Student: A loop lysine marks this site on a carrier domain-containing protein from Adhaeribacter, and the binder is an antibody Fv.

The target sequence: MTLFNQVKDLILAQGIVSRVAILPETDLVLDLNYKPVDIAELIRMMQREFKTNLIPEEFTSLTRLDQIIHYIQKSRQITDPY

The starting design: VH: EVQLQESGPGLVKPSETLSLTCTVSGFSLTSYGVSWVRQPPGKGLEWLGVMYTGERTIYNSVFKSRLTISKDNSKNQVSLKLSSVTAADTAVYYCARQLNPRDIKDYWGQGTLVTVSS VL: DIVLTQSPDSLAVSLGERATINCRASESLYFMGLNLLHWFQQKPGQPPKLLIYRASSRASGIPDRFSGSGSRTDFTLTISSLQAEDVAVYYCHQDGNDPDTFGGGTKVEIK

Tutor: That lysine is K35, which pairs with L:D98 and L:D100. H: and L: mark the heavy and light chains, each numbered sequentially; unprefixed residues are the target's. All structures and binding effects here are computed and await experimental testing.

Student: Does H:Y52I+H:G54I help or hurt binding?

Tutor: It hurts badly in the prediction, and no reliable pose emerges. In CDR-H2, H:Y52 rests on I16 while H:G54 makes backbone hydrogen bonds with G15 and I16. A branched side chain may not fit where glycine sits, though either mutation could be responsible.

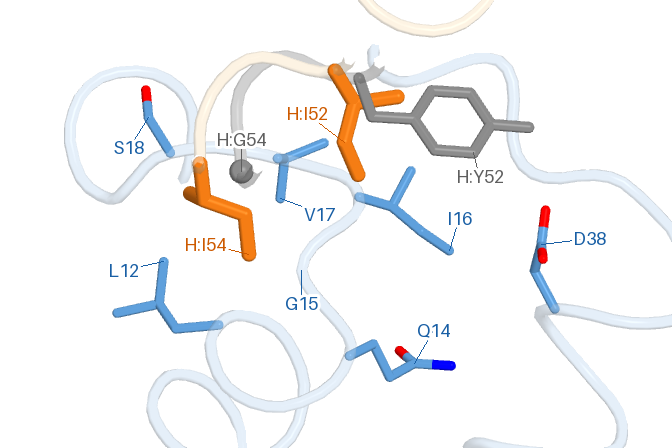
H:Y52I+H:G54I overlaid on the earlier pose near G15 and I16, with old side chains gray, new ones orange and target residues blue. The close-ups each come from a single predicted structure, whose polar contacts are dashed; the discussion ignores those that don't recur across predictions.

Student: Does H:R102M+L:F31Y bind better?

Tutor: No, predicted binding is far worse, with no dependable pose. H:R102 only grazes L30, whereas L:F31 in CDR-L1 nestles against V29, K35, P36 and I39. A hydroxyl may suit that largely nonpolar patch poorly, but its effect isn't isolated.

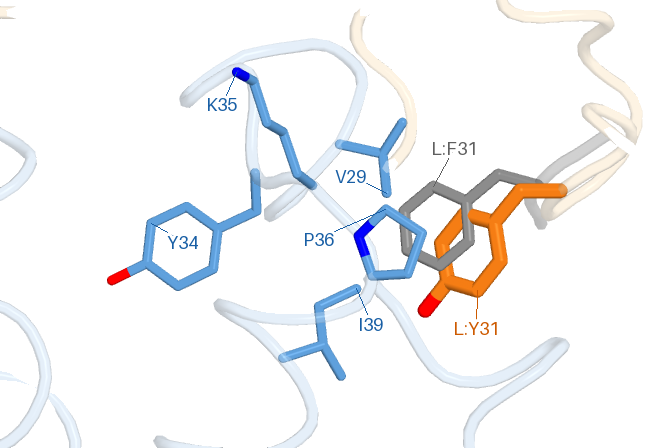
L:F31Y beside V29, K35, P36 and I39.

Student: Does H:Y52L+H:T53I leave binding intact?

Tutor: Yes, essentially untouched in the model. Leucine still covers I16, and isoleucine trades threonine's hydrogen bonds for packing on V17 and S18. Several neighboring backbone bonds vanish, perhaps offset by H:R102 reaching D38 and L:D95 pairing with K35. The starting sequence remains the working design.

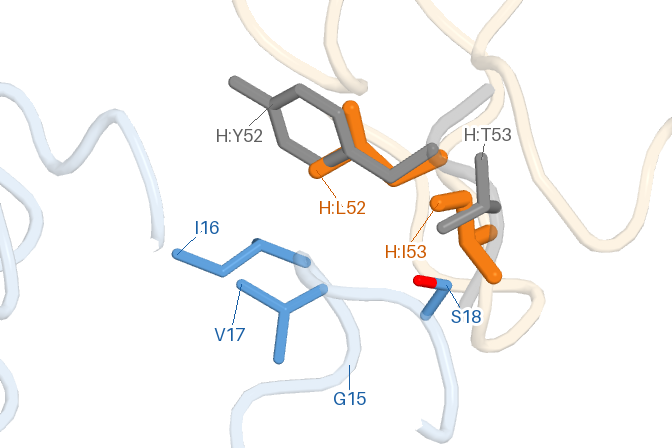
H:Y52L+H:T53I near I16, V17 and S18, with the old binder overlaid.

Student: Does L:M32K+L:G96L hold on more tightly?

Tutor: Seemingly yes, by a large predicted margin, so it becomes the working design. Like methionine, lysine lies against V29 and T63, but it also hydrogen-bonds to the backbone of F59 and T60, whose carbonyls plausibly welcome its positive tip. In CDR-L3, leucine packs against P36, which glycine hardly reached. Both may contribute.

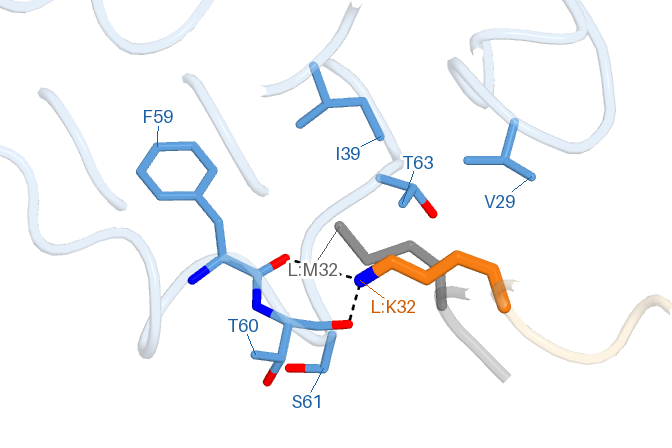
L:M32K beside V29, F59, T60 and T63.

Student: Say whether H:T53S hurts or helps.

Tutor: Neither, by prediction, so threonine stays. Serine keeps the hydrogen bond to the S18 backbone but drops the one to I16, and H:G54 loses its bond with G15. This position seems to tolerate modest changes.

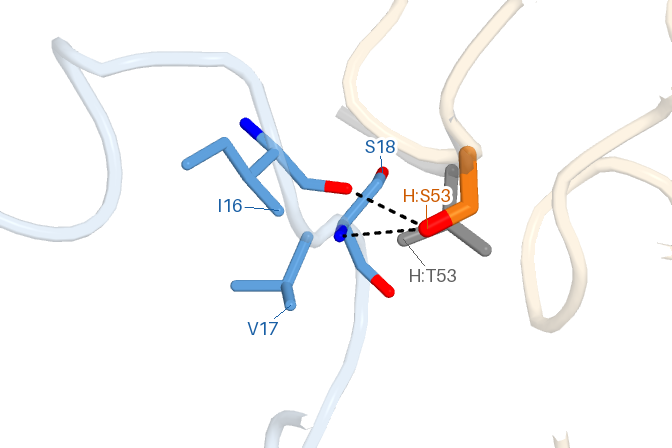
H:T53S beside I16, V17 and S18.

Student: Does H:T53W+H:E55Y improve binding?

Tutor: No, computed binding falls sharply, and no trustworthy pose forms. H:T53 bonds to the backbone of I16 and S18, and H:E55 pairs backbone to backbone with G15. Two large rings may crowd such a close approach.

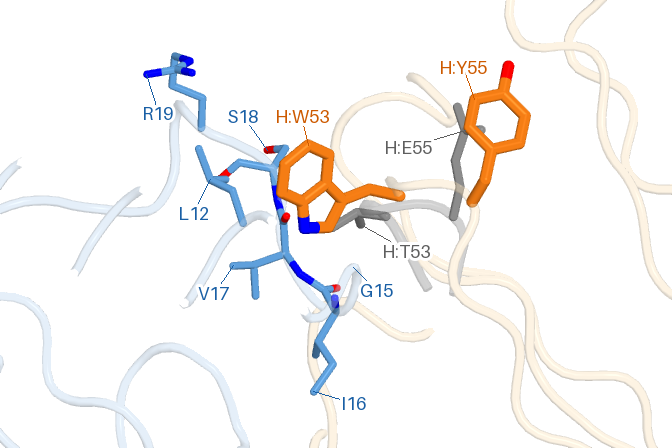
H:T53W+H:E55Y overlaid on the earlier pose near G15, I16 and S18.

Student: Does binding survive H:P101F+H:R102K?

Tutor: It is predicted to be impaired. In CDR-H3, proline leans on D31 and its backbone bonds to N33, while phenylalanine merely brushes D31. Arginine's packing on N33 also disappears with lysine, so both positions give up contact.

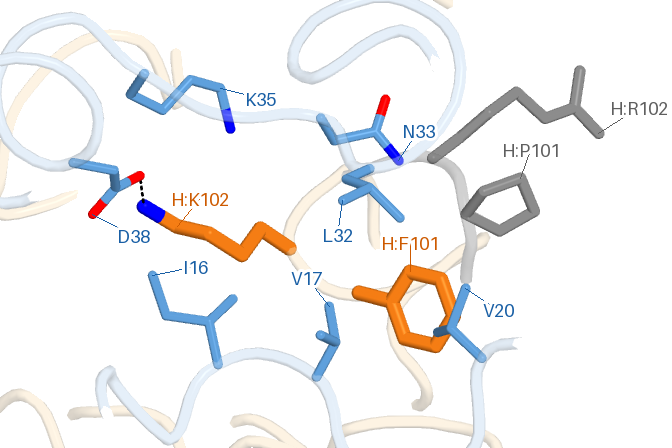
H:P101F+H:R102K near L32, N33 and K35, with the old binder overlaid.

Student: Is the grip tighter with H:P101H+L:R54S?

Tutor: Seemingly not; the modelled grip loosens. Histidine only skims N33, losing proline's packing and hydrogen bond. L:R54 in CDR-L2 has just a glancing contact with N33 by now, and serine has no lasting one, so I suspect the proline loss matters more.

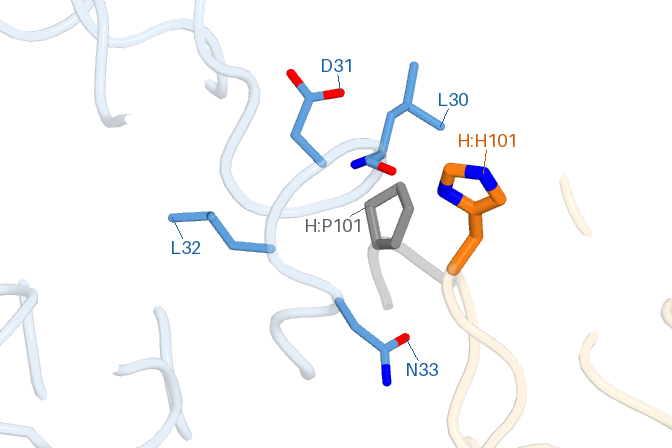
H:P101H near D31 and N33.

Student: Does H:R56N+L:D95Y hurt or help?

Tutor: It hurts predicted binding greatly, leaving no credible pose. H:R56 bonds to the backbone of Q14 and G15, lies against G15 and forms a salt bridge with E41. Short, neutral asparagine cannot replace that bridge. L:D95 scarcely meets K35, but tyrosine's bulk there could also be to blame.

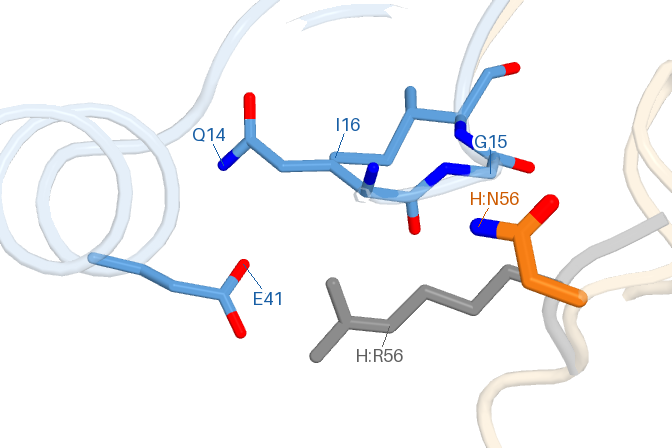
H:R56N overlaid on the earlier pose near Q14, G15 and E41.

Student: Does L:D98N make it bind better?

Tutor: No, expected binding stays about the same, and aspartate is kept. The salt bridge to K35 becomes a hydrogen bond, and the L:D95 backbone adds another. With L:D100 also serving K35, this particular charge appears dispensable.

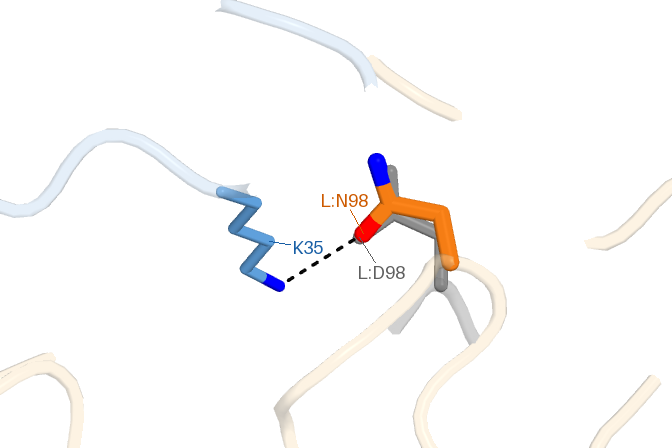
L:D98N beside K35.

Student: Does H:P101Y leave binding intact?

Tutor: No, it impairs binding in the model. Tyrosine finds V17 and N33 but gives up D31 and the backbone bond to N33. This mutation stands alone, and phenylalanine and histidine lose that bond too, suggesting that proline's rigid ring shapes the loop to make it.

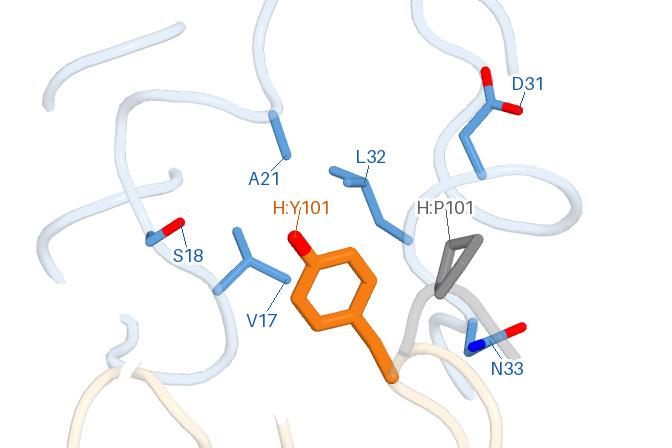
H:P101Y near V17, D31 and N33, with the old binder overlaid.

Student: Does H:N100G hold the target more tightly?

Tutor: Seemingly yes; predicted binding improves, making this the working design. Asparagine has no persistent contact, and glycine only grazes L32. Nearby, H:R102 gains packing on K35, although H:G54 loses its bond with G15. The benefit is probably indirect, with glycine letting CDR-H3 settle closer.

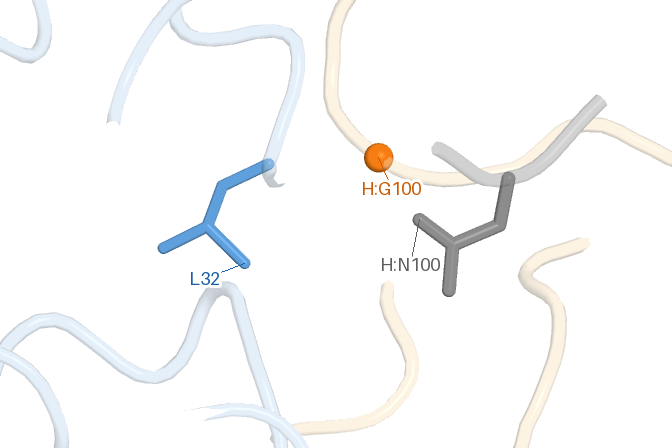
H:N100G near L32, with the old binder overlaid.

Student: Say whether H:R102K+L:K32M helps or hurts.

Tutor: It hurts heavily, by prediction. H:R102 now hydrogen-bonds with N33 and the Y34 backbone and lies against N33 and K35; lysine retains only the N33 packing. Methionine still touches V29, T60 and T63 but cannot donate lysine's bonds to F59 and T60. Two polar anchors go together, so their shares are unclear.

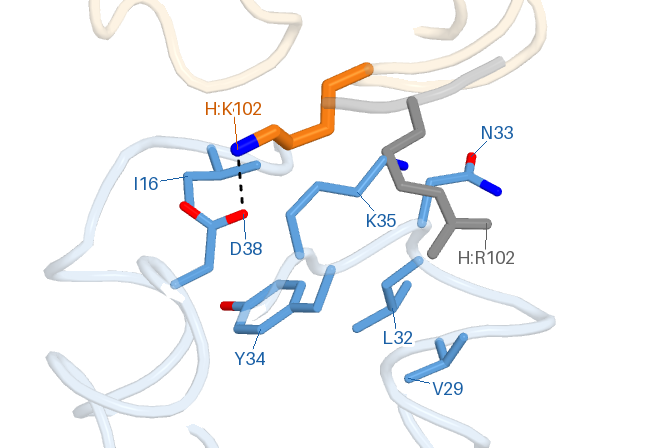
H:R102K near N33, Y34 and K35.

Student: Does H:T30Y raise binding?

Tutor: No, it is computed to bind worse. Tyrosine in CDR-H1 reaches R19, but the backbone bond to S18 goes, as does one from H:R102 to N33. The new packing apparently doesn't repay them.

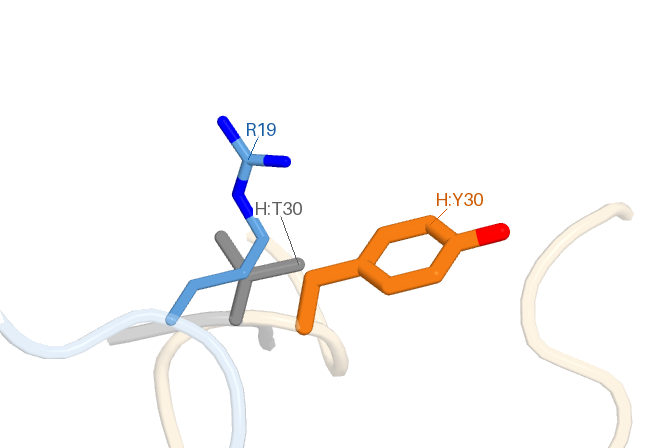
H:T30Y beside R19.

Student: Is binding preserved with H:Y52A+H:R56Y?

Tutor: No, the model shows it severely impaired. Alanine no longer covers I16, and tyrosine keeps none of arginine's contacts with Q14, G15 or E41. The pose shifts, and H:T53 and H:G54 lose their bonds to I16. New contacts, including H:R102 on V37, don't seem to compensate.

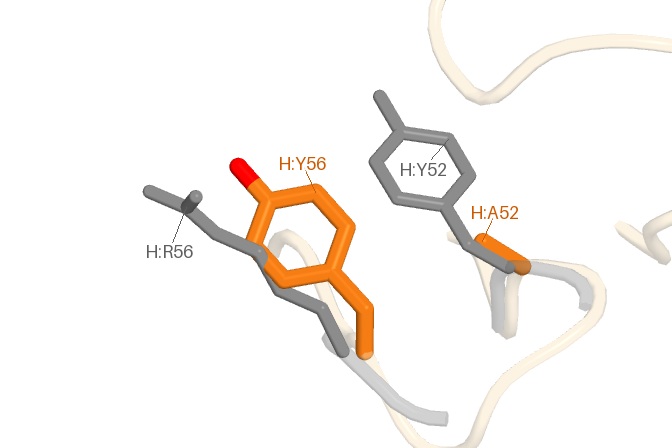
H:Y52A+H:R56Y with the old binder overlaid and no target residue close enough to draw.

Student: Does L:K32Q tighten the grip?

Tutor: Seemingly not; the predicted grip loosens. Glutamine keeps V29 and the bond to T60 but loses the F59 bond and the packing on T60 and T63. This isolates lysine's advantage over glutamine, probably a matter of both reach and charge.

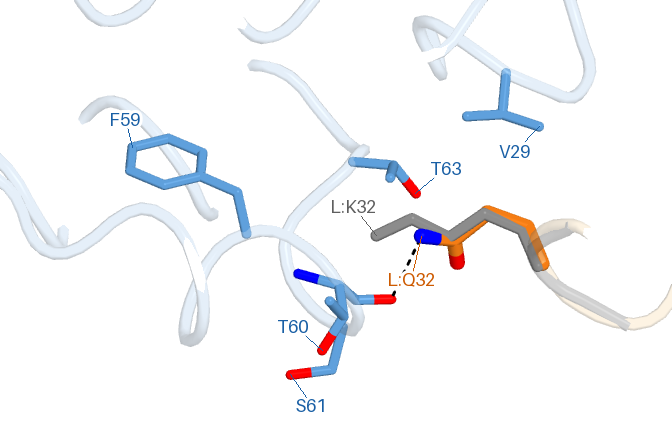
L:K32Q beside V29, F59, T60 and T63.

Student: Which design comes out best overall?

Tutor: The one carrying L:M32K+L:G96L+H:N100G. It is predicted to bind far better than the start, with moderate confidence in its interface.

Its sequence: VH: EVQLQESGPGLVKPSETLSLTCTVSGFSLTSYGVSWVRQPPGKGLEWLGVMYTGERTIYNSVFKSRLTISKDNSKNQVSLKLSSVTAADTAVYYCARQLGPRDIKDYWGQGTLVTVSS VL: DIVLTQSPDSLAVSLGERATINCRASESLYFKGLNLLHWFQQKPGQPPKLLIYRASSRASGIPDRFSGSGSRTDFTLTISSLQAEDVAVYYCHQDLNDPDTFGGGTKVEIK

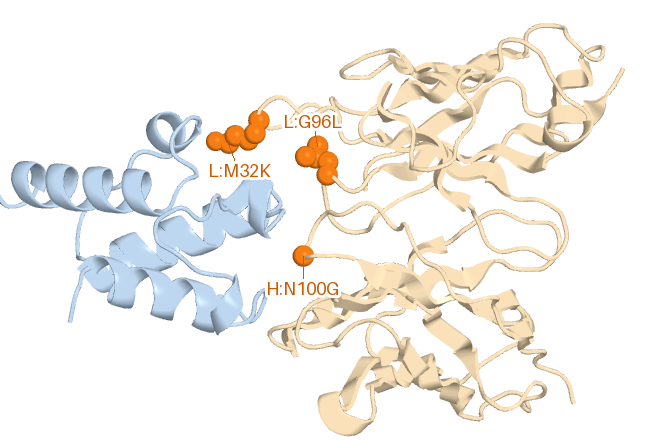
The final complex, with the target pale blue, the binder pale orange and mutated side chains as orange spheres.

Student: So what does this target want from a binder?

Tutor: The predictions favor a close backbone fit along Q14 to S18, with threonine at H:30, glycine at H:54, a sizable hydrophobic side chain at H:52 over I16, and arginine at H:56 reaching E41. H:53 accepts threonine, serine or isoleucine. Against N33 to K35, they favor flexible glycine at H:100, rigid proline at H:101 and arginine at H:102.

On the light chain, they favor lysine at L:32 for the F59 and T60 backbone, nonpolar L:F31 and L:L96 around P36, and polar partners for K35, though L:98 needn't be charged. Support for H:52, H:54, H:56, H:102, L:31 and L:96 comes only from paired mutations.

They disfavor aromatic rings at H:101, tyrosine at H:30, added bulk across H:53 to H:55, and trading away hydrogen bonds at L:32.